The target was a DUF6438 domain-containing protein from Bacteroidota: MIRLIVLSFLVFTLSCKSTKQSTNNDFPIIMMEKTTCMGTCPAFIFNVYPDGSATYKGTHNVTNIGDFIAKLTDEQLNNLKNSFNEADFFNFANVYSANVSDLPTTFIYYHNGKENLKVTDYYDAPDKLKDLEKKVEDFISTLDWQKK

The starting design was a 64-residue minibinder: QSLAQELMFFFLKVFPDVRFSEKMMQLMVKKMMKKLKEQPLSEEEMEELAKQYYEEVKEELEQQ

Predicted complex (target, then binder):
Amino acid sequence: MIRLIVLSFLVFTLSCKSTKQSTNNDFPIIMMEKTTCMGTCPAFIFNVYPDGSATYKGTHNVTNIGDFIAKLTDEQLNNLKNSFNEADFFNFANVYSANVSDLPTTFIYYHNGKENLKVTDYYDAPDKLKDLEKKVEDFISTLDWQKK
Amino acid sequence: QSLAQELMFFFLKVFPDVRFSEKMMQLMVKKMMKKLKEQPLSEEEMEELAKQYYEEVKEELEQQ
């Protein structure tokens, strides 16, 4: 029964229309932003687009201040998407907050072609989300950023 | 960032529980960009229009 259902979906995915990925480069498929704090928090915004192009704007406490561009390989893009999928991204809440002041906020966004979610992480986010945020930040540092 | 991208994240803020398709988002952004070319809008006015456009676009896509 399950095998027949999977086979039917594979036949209907012949159309590819039911699993269409985003193709509009006006909209990112991945974004992460970190805001300033009272201390030395890094502040930047990072975007990845469907064609693998990426943008970075650094404003505070980061090595790269200003506007930069990069291009992801297909492997890099797929690995980044897989990090979101492995984190079970779409099961996070849209906001993690508390009545606590002077902390930075992390915004993190993913669109897999069918669903999207933007998470606002201010306080008390699950460890899986914090781990994903760190992976994305580490990934940003591996890219060959060119001044725009 | 482009205006289109800023409007996308604005709509995600207004509708935190909505999982927009790519087509629905494109139509919403198009409607708001057209309106912004006609007149400046406050954030409150943009939020009201976003709610109106959401219902219009839902109806338009249901007729497809």

The binder's first helix lay across target Phe27 and Pro28 and the neighbouring strand residues Met31, Asn47, Tyr49, Tyr109 and Lys118. The following loop ran past target Asn116 and Leu117, and the second helix returned to target Phe27. All structures and effects described here were computed, not measured. Every edit was made in the binder, on the best design so far, called the parent.

## Trial 1

Phe9Ala removed a first-helix ring that packed against target Pro28, Met31, Tyr109 and Lys118. The variant was predicted to hold the target more loosely than the parent, and could not be placed with confidence. A methyl group probably left this hydrophobic patch unfilled.

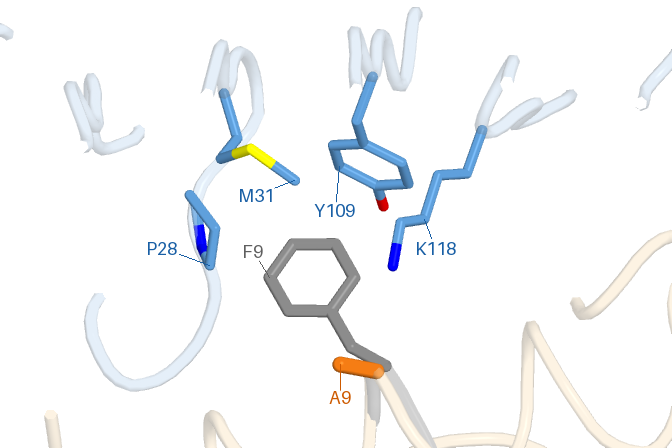
Phe9Ala overlaid on the parent's pose near target Pro28, Met31, Tyr109 and Lys118, with the old side chain gray, the new one orange and the target's residues blue. Here and below, any dashes link polar atoms that lie close in one sampled model; the text follows the consensus of the predictions, so the two can differ.

## Trial 2

Val18Thr changed a loop residue with no steady target contact. Predicted affinity was about the same, and the parent stayed. Threonine made no steady contact either, so its hydroxyl apparently had little to affect.

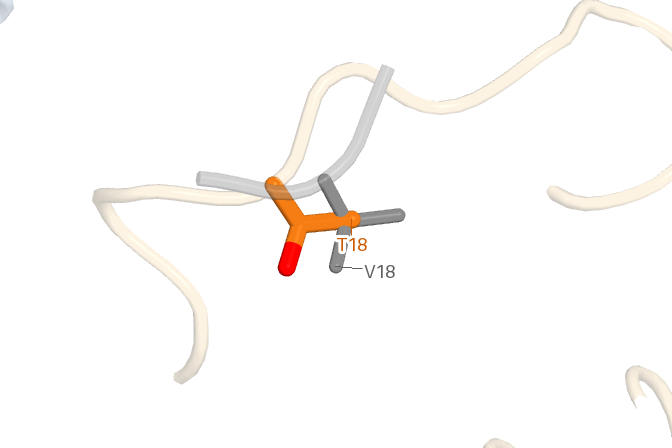
Val18Thr, with no target residue close enough to draw.

## Trial 3

Phe9Leu/Leu12Tyr/Val29Ile altered Phe9 and two residues resting on target aromatics, Leu12 on Tyr109 and Val29 on Phe27. According to the prediction, the variant bound worse than the parent, with no reliable pose. Losing the ring at 9 was a plausible cause, though not an isolated one.

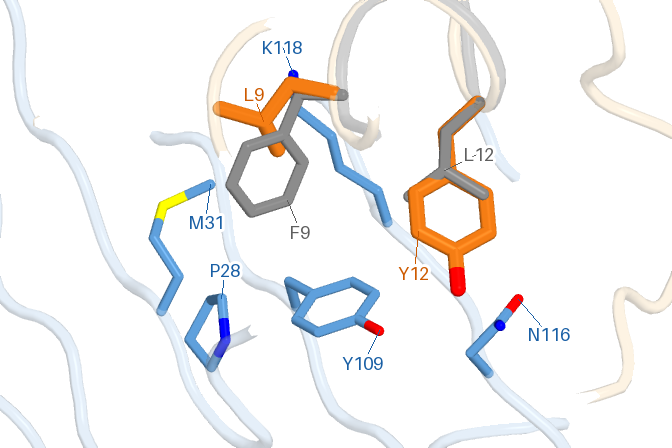
Phe9Leu and Leu12Tyr overlaid on the parent's pose near target Pro28, Met31, Tyr109, Asn116 and Lys118.

## Trial 4

Leu12Ser replaced the first-helix leucine lying against target Tyr109. Its modelled binding was judged worse, and its placement was uncertain. A small polar side chain presumably offered too little nonpolar surface here.

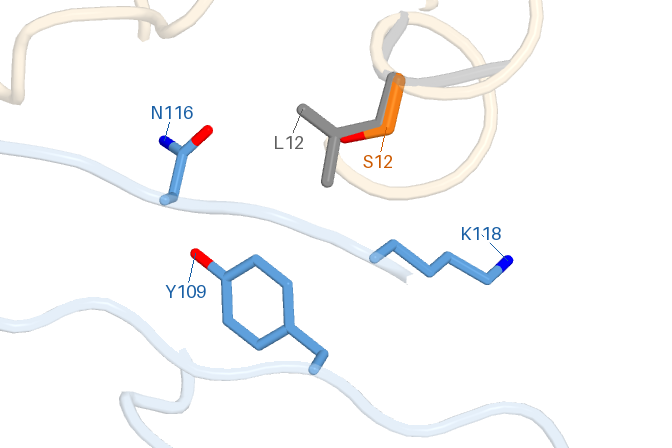
Leu12Ser overlaid on the parent's pose near target Tyr109, Asn116 and Lys118.

## Trial 5

Met8Arg/Leu12Phe/Phe20Met changed Met8, which touched target Phe27, Pro28 and Tyr109, its helical neighbour Leu12, and Phe20, whose backbone hydrogen-bonded to target Asn116. The edits lowered predicted binding and left no trustworthy pose. Burying a charge at 8 may have been costly, but the other edits could have contributed.

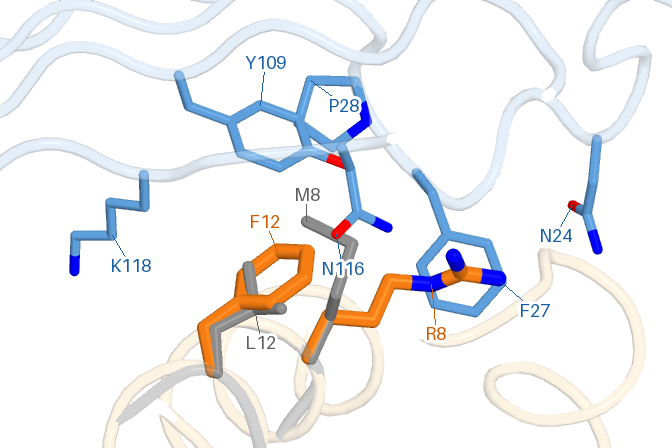
Met8Arg and Leu12Phe overlaid on the parent's pose near target Phe27, Pro28, Tyr109 and Lys118.

## Trial 6

Leu12Val/Val18Pro/Glu22Tyr replaced the leucine on target Tyr109, the free loop valine, and a second-helix glutamate hydrogen-bonded to target Ser22. The binder was predicted to hold on more tightly, and became the parent.

Tyr22 packed against target Phe27, Ile29, Pro50 and His111 and hydrogen-bonded to the backbone of target Asn24 and Phe27, while its own backbone bonded to target His111 and Gly113. Val12 touched target Lys118, and Pro18 met target Asn116. Binder Phe20 and Ser21 gained backbone bonds to target His111 and Lys114, respectively. An aromatic ring filling a largely hydrophobic pocket was the likeliest explanation, although no edit was tested alone.

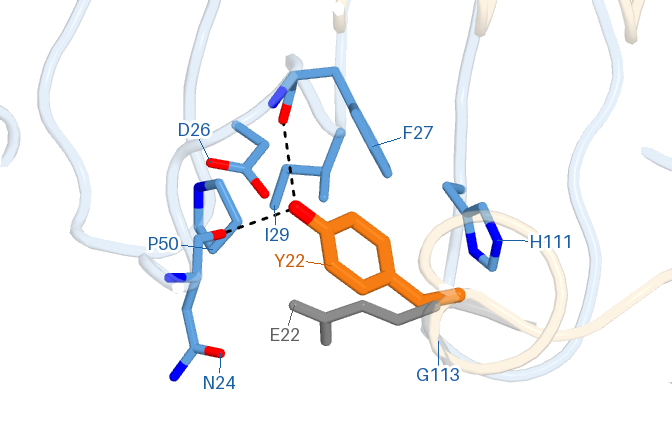
Glu22Tyr, with the old binder overlaid on the new pose, near target Asn24, Phe27, Ile29, Pro50 and His111.

## Trial 7

Met8Phe/Phe9Asp changed both first-helix residues covering target Pro28 and Tyr109. Against the parent, it showed a large loss of predicted affinity and no dependable pose. A carboxylate on that hydrophobic patch seemed the more likely culprit, though Phe8 could also have crowded it.

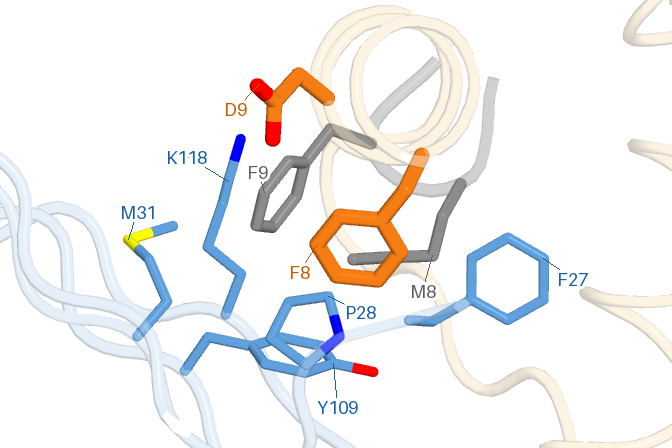
Met8Phe and Phe9Asp near target Phe27, Pro28, Met31, Tyr109 and Lys118.

## Trial 8

Pro18Gln/Gln26Met/Lys37Asn replaced the proline on target Asn116 and two second-helix residues, Gln26 on target Phe27 and Lys37, which had no steady contact. The prediction had this variant binding better, and it was carried forward.

Gln18 only grazed target Asn116, Met26 packed on target Thr23, and Asn37 stayed clear. Binder Ala4 reached target Asp26, and binder Asp17 and Arg19 gained hydrogen bonds to target Asn94 and the Asn116 backbone, respectively, while Tyr22 lost its bond to target Phe27. The loop may have settled better without proline, but credit could not be divided.

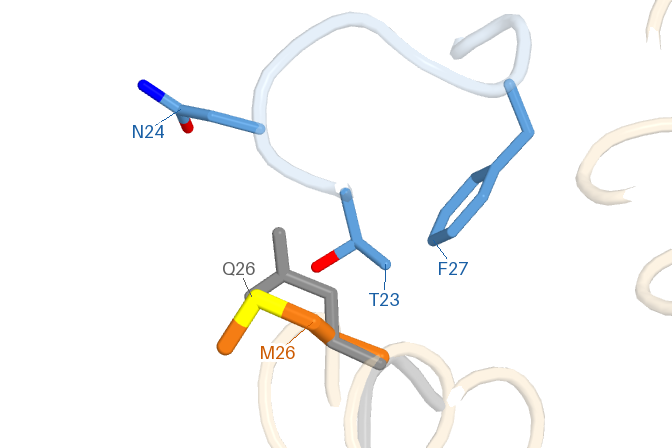
Gln26Met near target Thr23, Asn24 and Phe27.

## Trial 9

Ser2His/Ser21Lys changed two loop serines, the first hydrogen-bonded to the backbone of target Asp26, the second against target Lys114. Computed binding was judged far worse, with no convincing pose. Losing the hydrogen bond, or setting one lysine beside another, might have been responsible.

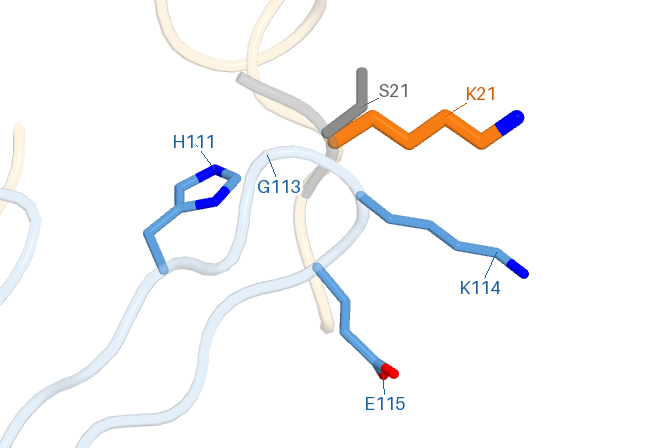
Ser21Lys near target His111, Gly113, Lys114 and Glu115.

## Trial 10

Met25Gln replaced a second-helix methionine packed on target Phe27. It strengthened predicted binding and gave the next parent. Gln25 hydrogen-bonded to target Tyr109 and His111, while binder Phe20 stopped packing on target Asn116. An amide probably suited the polar groups on those two rings better than a thioether did.

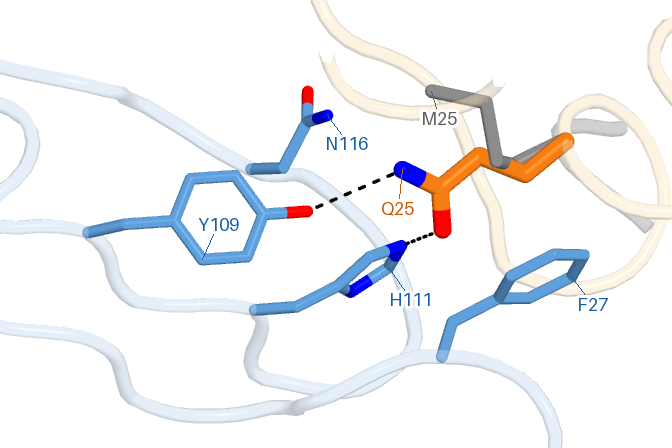
Met25Gln near target Phe27, Tyr109, His111 and Asn116.

## Trial 11

Ala4Ile/Gln5Glu changed the alanine against target Asp26 and Phe27, and the glutamine that lay on target Pro28 and hydrogen-bonded to target Asn47 and Tyr49. The variant was expected to hold on more loosely than the parent. Ile4 kept the same neighbours, but Glu5 lost the Asn47 bond, perhaps because a carboxylate cannot donate one. Bulk at 4 may also have mattered.

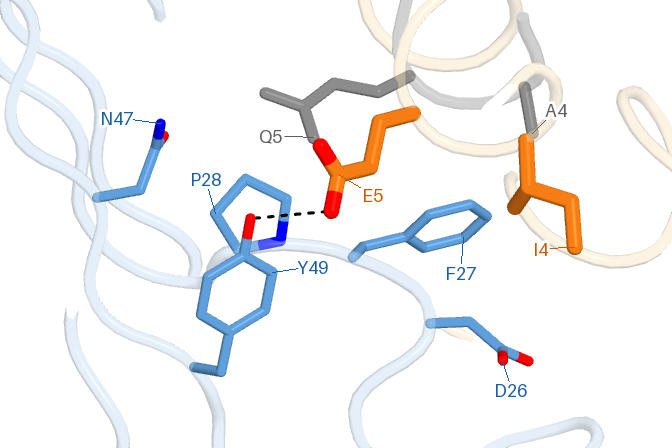
Ala4Ile and Gln5Glu near target Asp26, Phe27, Pro28, Asn47 and Tyr49.

## Trial 12

Ala4Gly/Gln5Leu/Phe20Ile altered the same pair along with Phe20, whose backbone bonded to target His111 and Asn116. Predicted affinity fell sharply. Gly4 hardly reached target Phe27, Leu5 made neither of glutamine's hydrogen bonds, and Ile20 kept only the His111 bond. Binder Arg19 also left target Leu117, and binder Gln25 lost its bond to target His111. These losses probably added up.

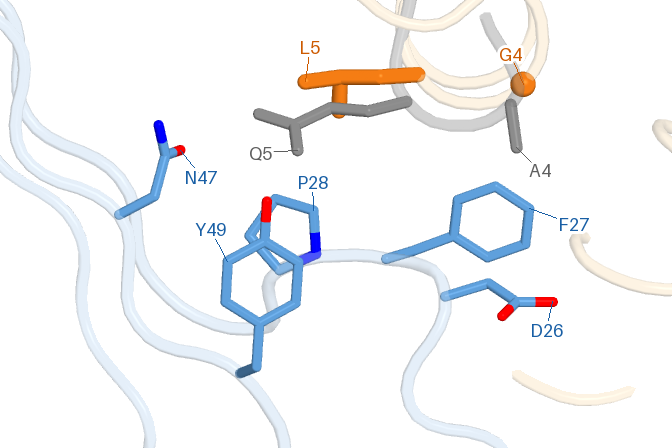
Ala4Gly and Gln5Leu near target Asp26, Phe27, Pro28, Asn47 and Tyr49.

## Trial 13

Ala4Pro/Phe20Pro/Tyr22Phe changed Ala4, Phe20 and the tyrosine seated among target Asn24, Ile29, His111 and Gly113. According to the prediction, it bound far worse and had no settled pose. Proline lacks a backbone NH and may have disturbed the helix or the loop's bonding, so the tyrosine hydroxyl's importance remained unclear.

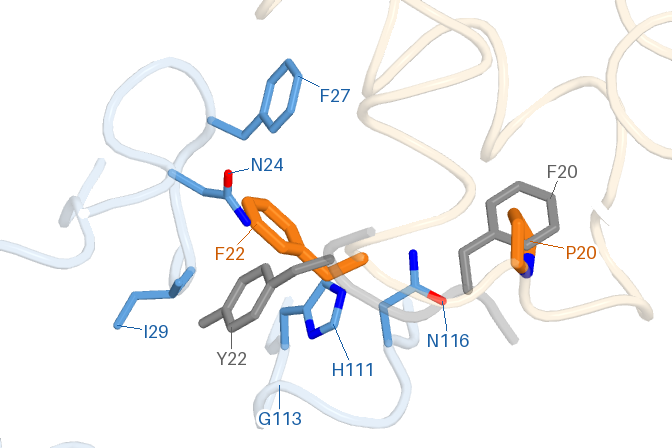
Phe20Pro and Tyr22Phe overlaid on the parent's pose near target Phe27, Ile29, His111 and Asn116.

## Trial 14

Gln1Asn/Phe20Tyr changed the first residue, which had no steady contact, and the loop phenylalanine beside target Asn116. Modelled binding was judged about equivalent, so the parent stayed. Asn1 remained free, while Tyr20 kept both backbone bonds and packed on target Asn116. Binder Gln25 traded its bond to target His111 for contact with Phe27. The loop apparently had room for a hydroxyl.

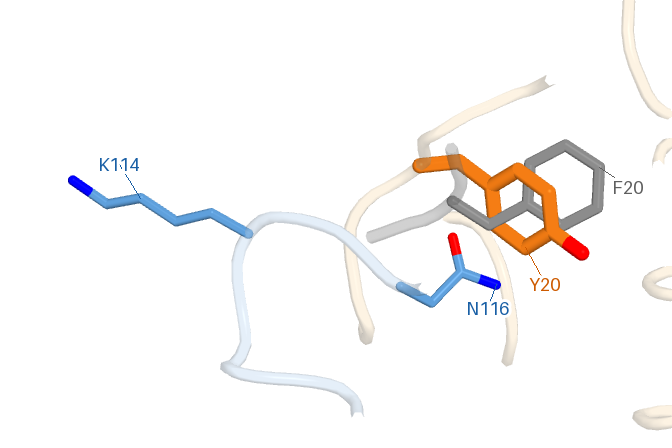
Phe20Tyr near target Lys114 and Asn116.

## Trial 15

Phe9Ile replaced the ring on target Pro28, Met31, Tyr109 and Lys118. It made predicted binding much weaker, and the pose was unreliable. Hydrophobicity alone seemed insufficient, since a branched side chain could hardly cover the patch as a flat ring did.

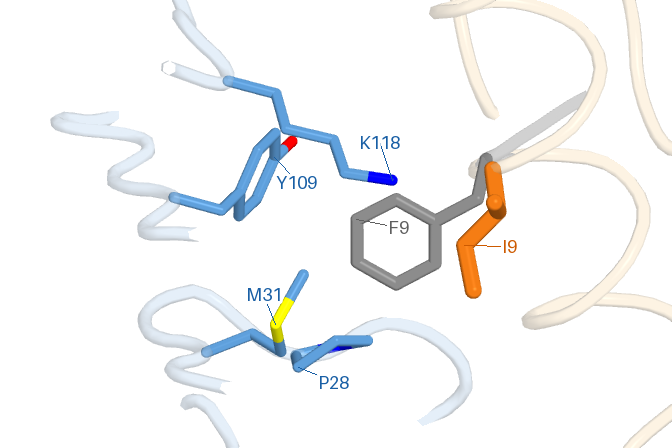
Phe9Ile overlaid on the parent's pose near target Pro28, Met31, Tyr109 and Lys118.

## Trial 16

Ala4Phe enlarged the residue facing target Asp26 and Phe27. The binder was predicted to grip far more loosely. Phe4 touched the same two residues, so the contacts did not explain the drop. The helix may have sat too close to accommodate a ring comfortably.

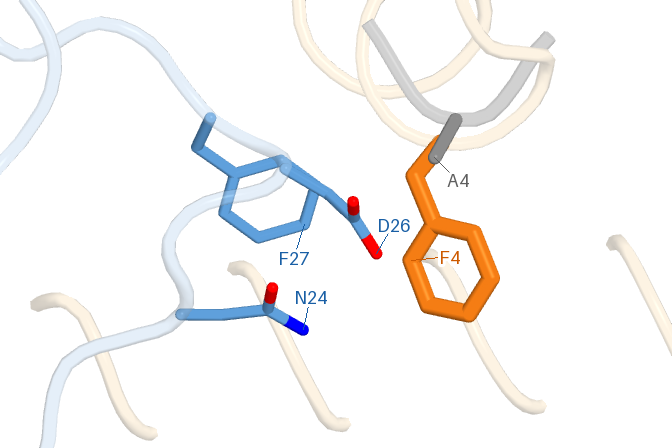
Ala4Phe near target Asn24, Asp26 and Phe27.

## Trial 17

Gln1Asp/Pro16Ser/Phe20Tyr changed the free first residue, a loop proline whose backbone bonded to target Asn94, and Phe20. It showed a large loss of computed affinity. Asp1 stayed free and Ser16 and Tyr20 kept their backbone bonds, but binder Gln5 lost its bond to target Asn47, and binder Gln25 its bond to target His111. As Tyr20 had been tolerated in trial 14, suspicion fell on the new charge or a more flexible loop.

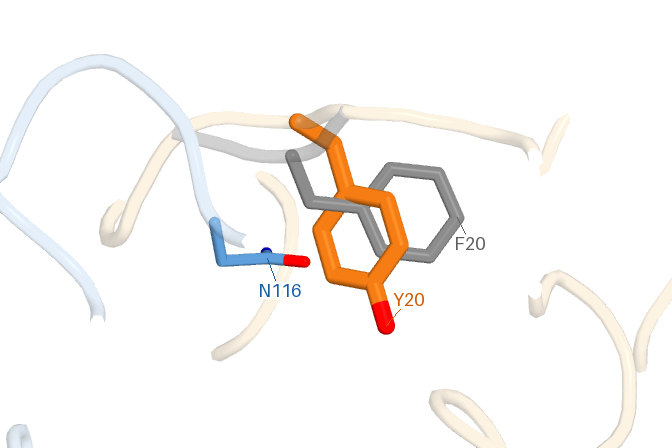
Phe20Tyr near target Asn116.

## Trial 18

Tyr22Trp/Val29Thr changed the tyrosine in the pocket by target Ile29 and His111, and the valine on target Phe27. The prediction had it binding better, and it became the parent.

Trp22 kept tyrosine's contacts, added target Phe27 and Pro50, and hydrogen-bonded to target Asn24. Thr29 still lay on target Phe27. Binder Ser2 bonded to the target Asp26 backbone, and binder Gln25 packed on target Phe27 but lost its His111 bond. The larger indole plausibly filled the pocket better, though Thr29 may have contributed.

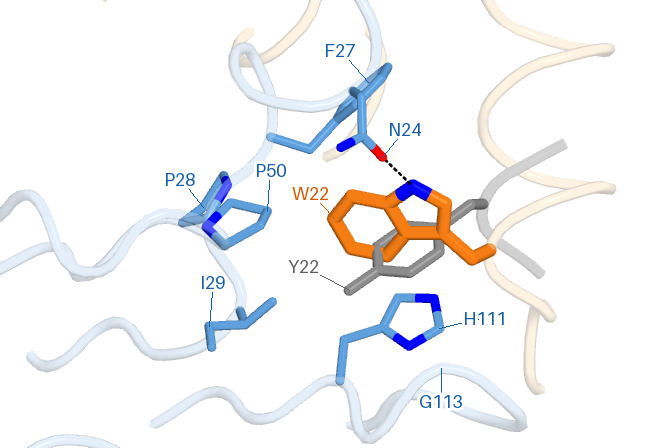
Tyr22Trp near target Asn24, Phe27, Ile29, Pro50, His111 and Gly113.

## Trial 19

Phe9Glu replaced the ring covering target Pro28, Met31, Tyr109 and Lys118. Its predicted binding was judged far worse, with no credible pose. Any attraction to target Lys118 presumably could not repay the lost packing and the burial of a charge.

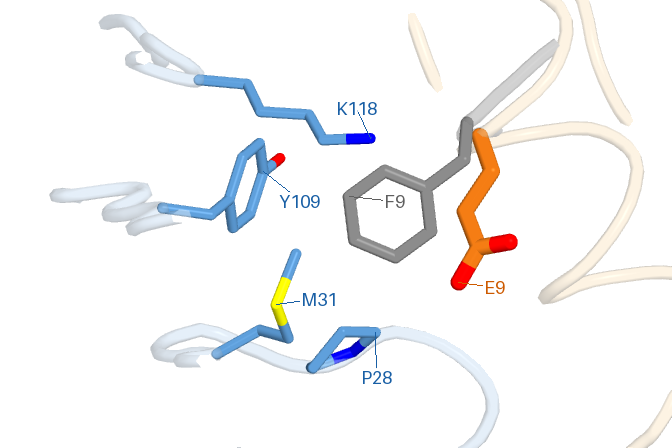
Phe9Glu overlaid on the parent's pose near target Pro28, Met31, Tyr109 and Lys118.

## The best design

The trial 18 variant was the best overall, with a confident modelled interface and far better predicted binding than the start. It carried Leu12Val/Val18Gln/Glu22Trp/Met25Gln/Gln26Met/Val29Thr/Lys37Asn.

Its sequence was: QSLAQELMFFFVKVFPDQRFSWKMQMLMTKKMMKKLNEQPLSEEEMEELAKQYYEEVKEELEQQ

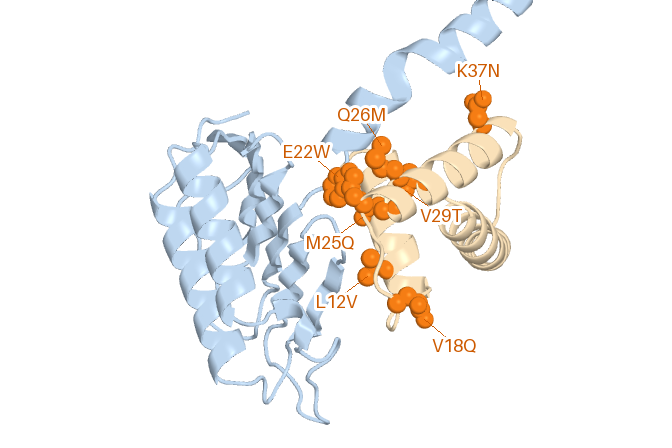
The final complex, with the target pale blue, the binder pale orange and side chains that differ from the start as orange spheres.

## What the target wants

The predictions favored two aromatic anchors on the binder: phenylalanine at 9, over target Pro28, Met31, Tyr109 and Lys118, and a large ring at 22, among target Phe27, Ile29, Pro50 and His111. The preference for tryptophan at 22 rested on combined edits.

Around these, they favored alanine at 4, methionine at 8 and a modest hydrophobic residue at 12. Glutamine suited 5, where it bonded to target Asn47 and Tyr49, and 25, although its hydrogen bonds there did not persist. The favored loop kept Pro16 and an aromatic residue at 20, with backbone bonds to target Asn94, His111 and Asn116.

They disfavored small, aliphatic or acidic residues at 9, bulk at 4 and serine at 12. With less certainty, since those edits came in groups, they also argued against arginine at 8, lysine at 21 and proline at 4 or 20.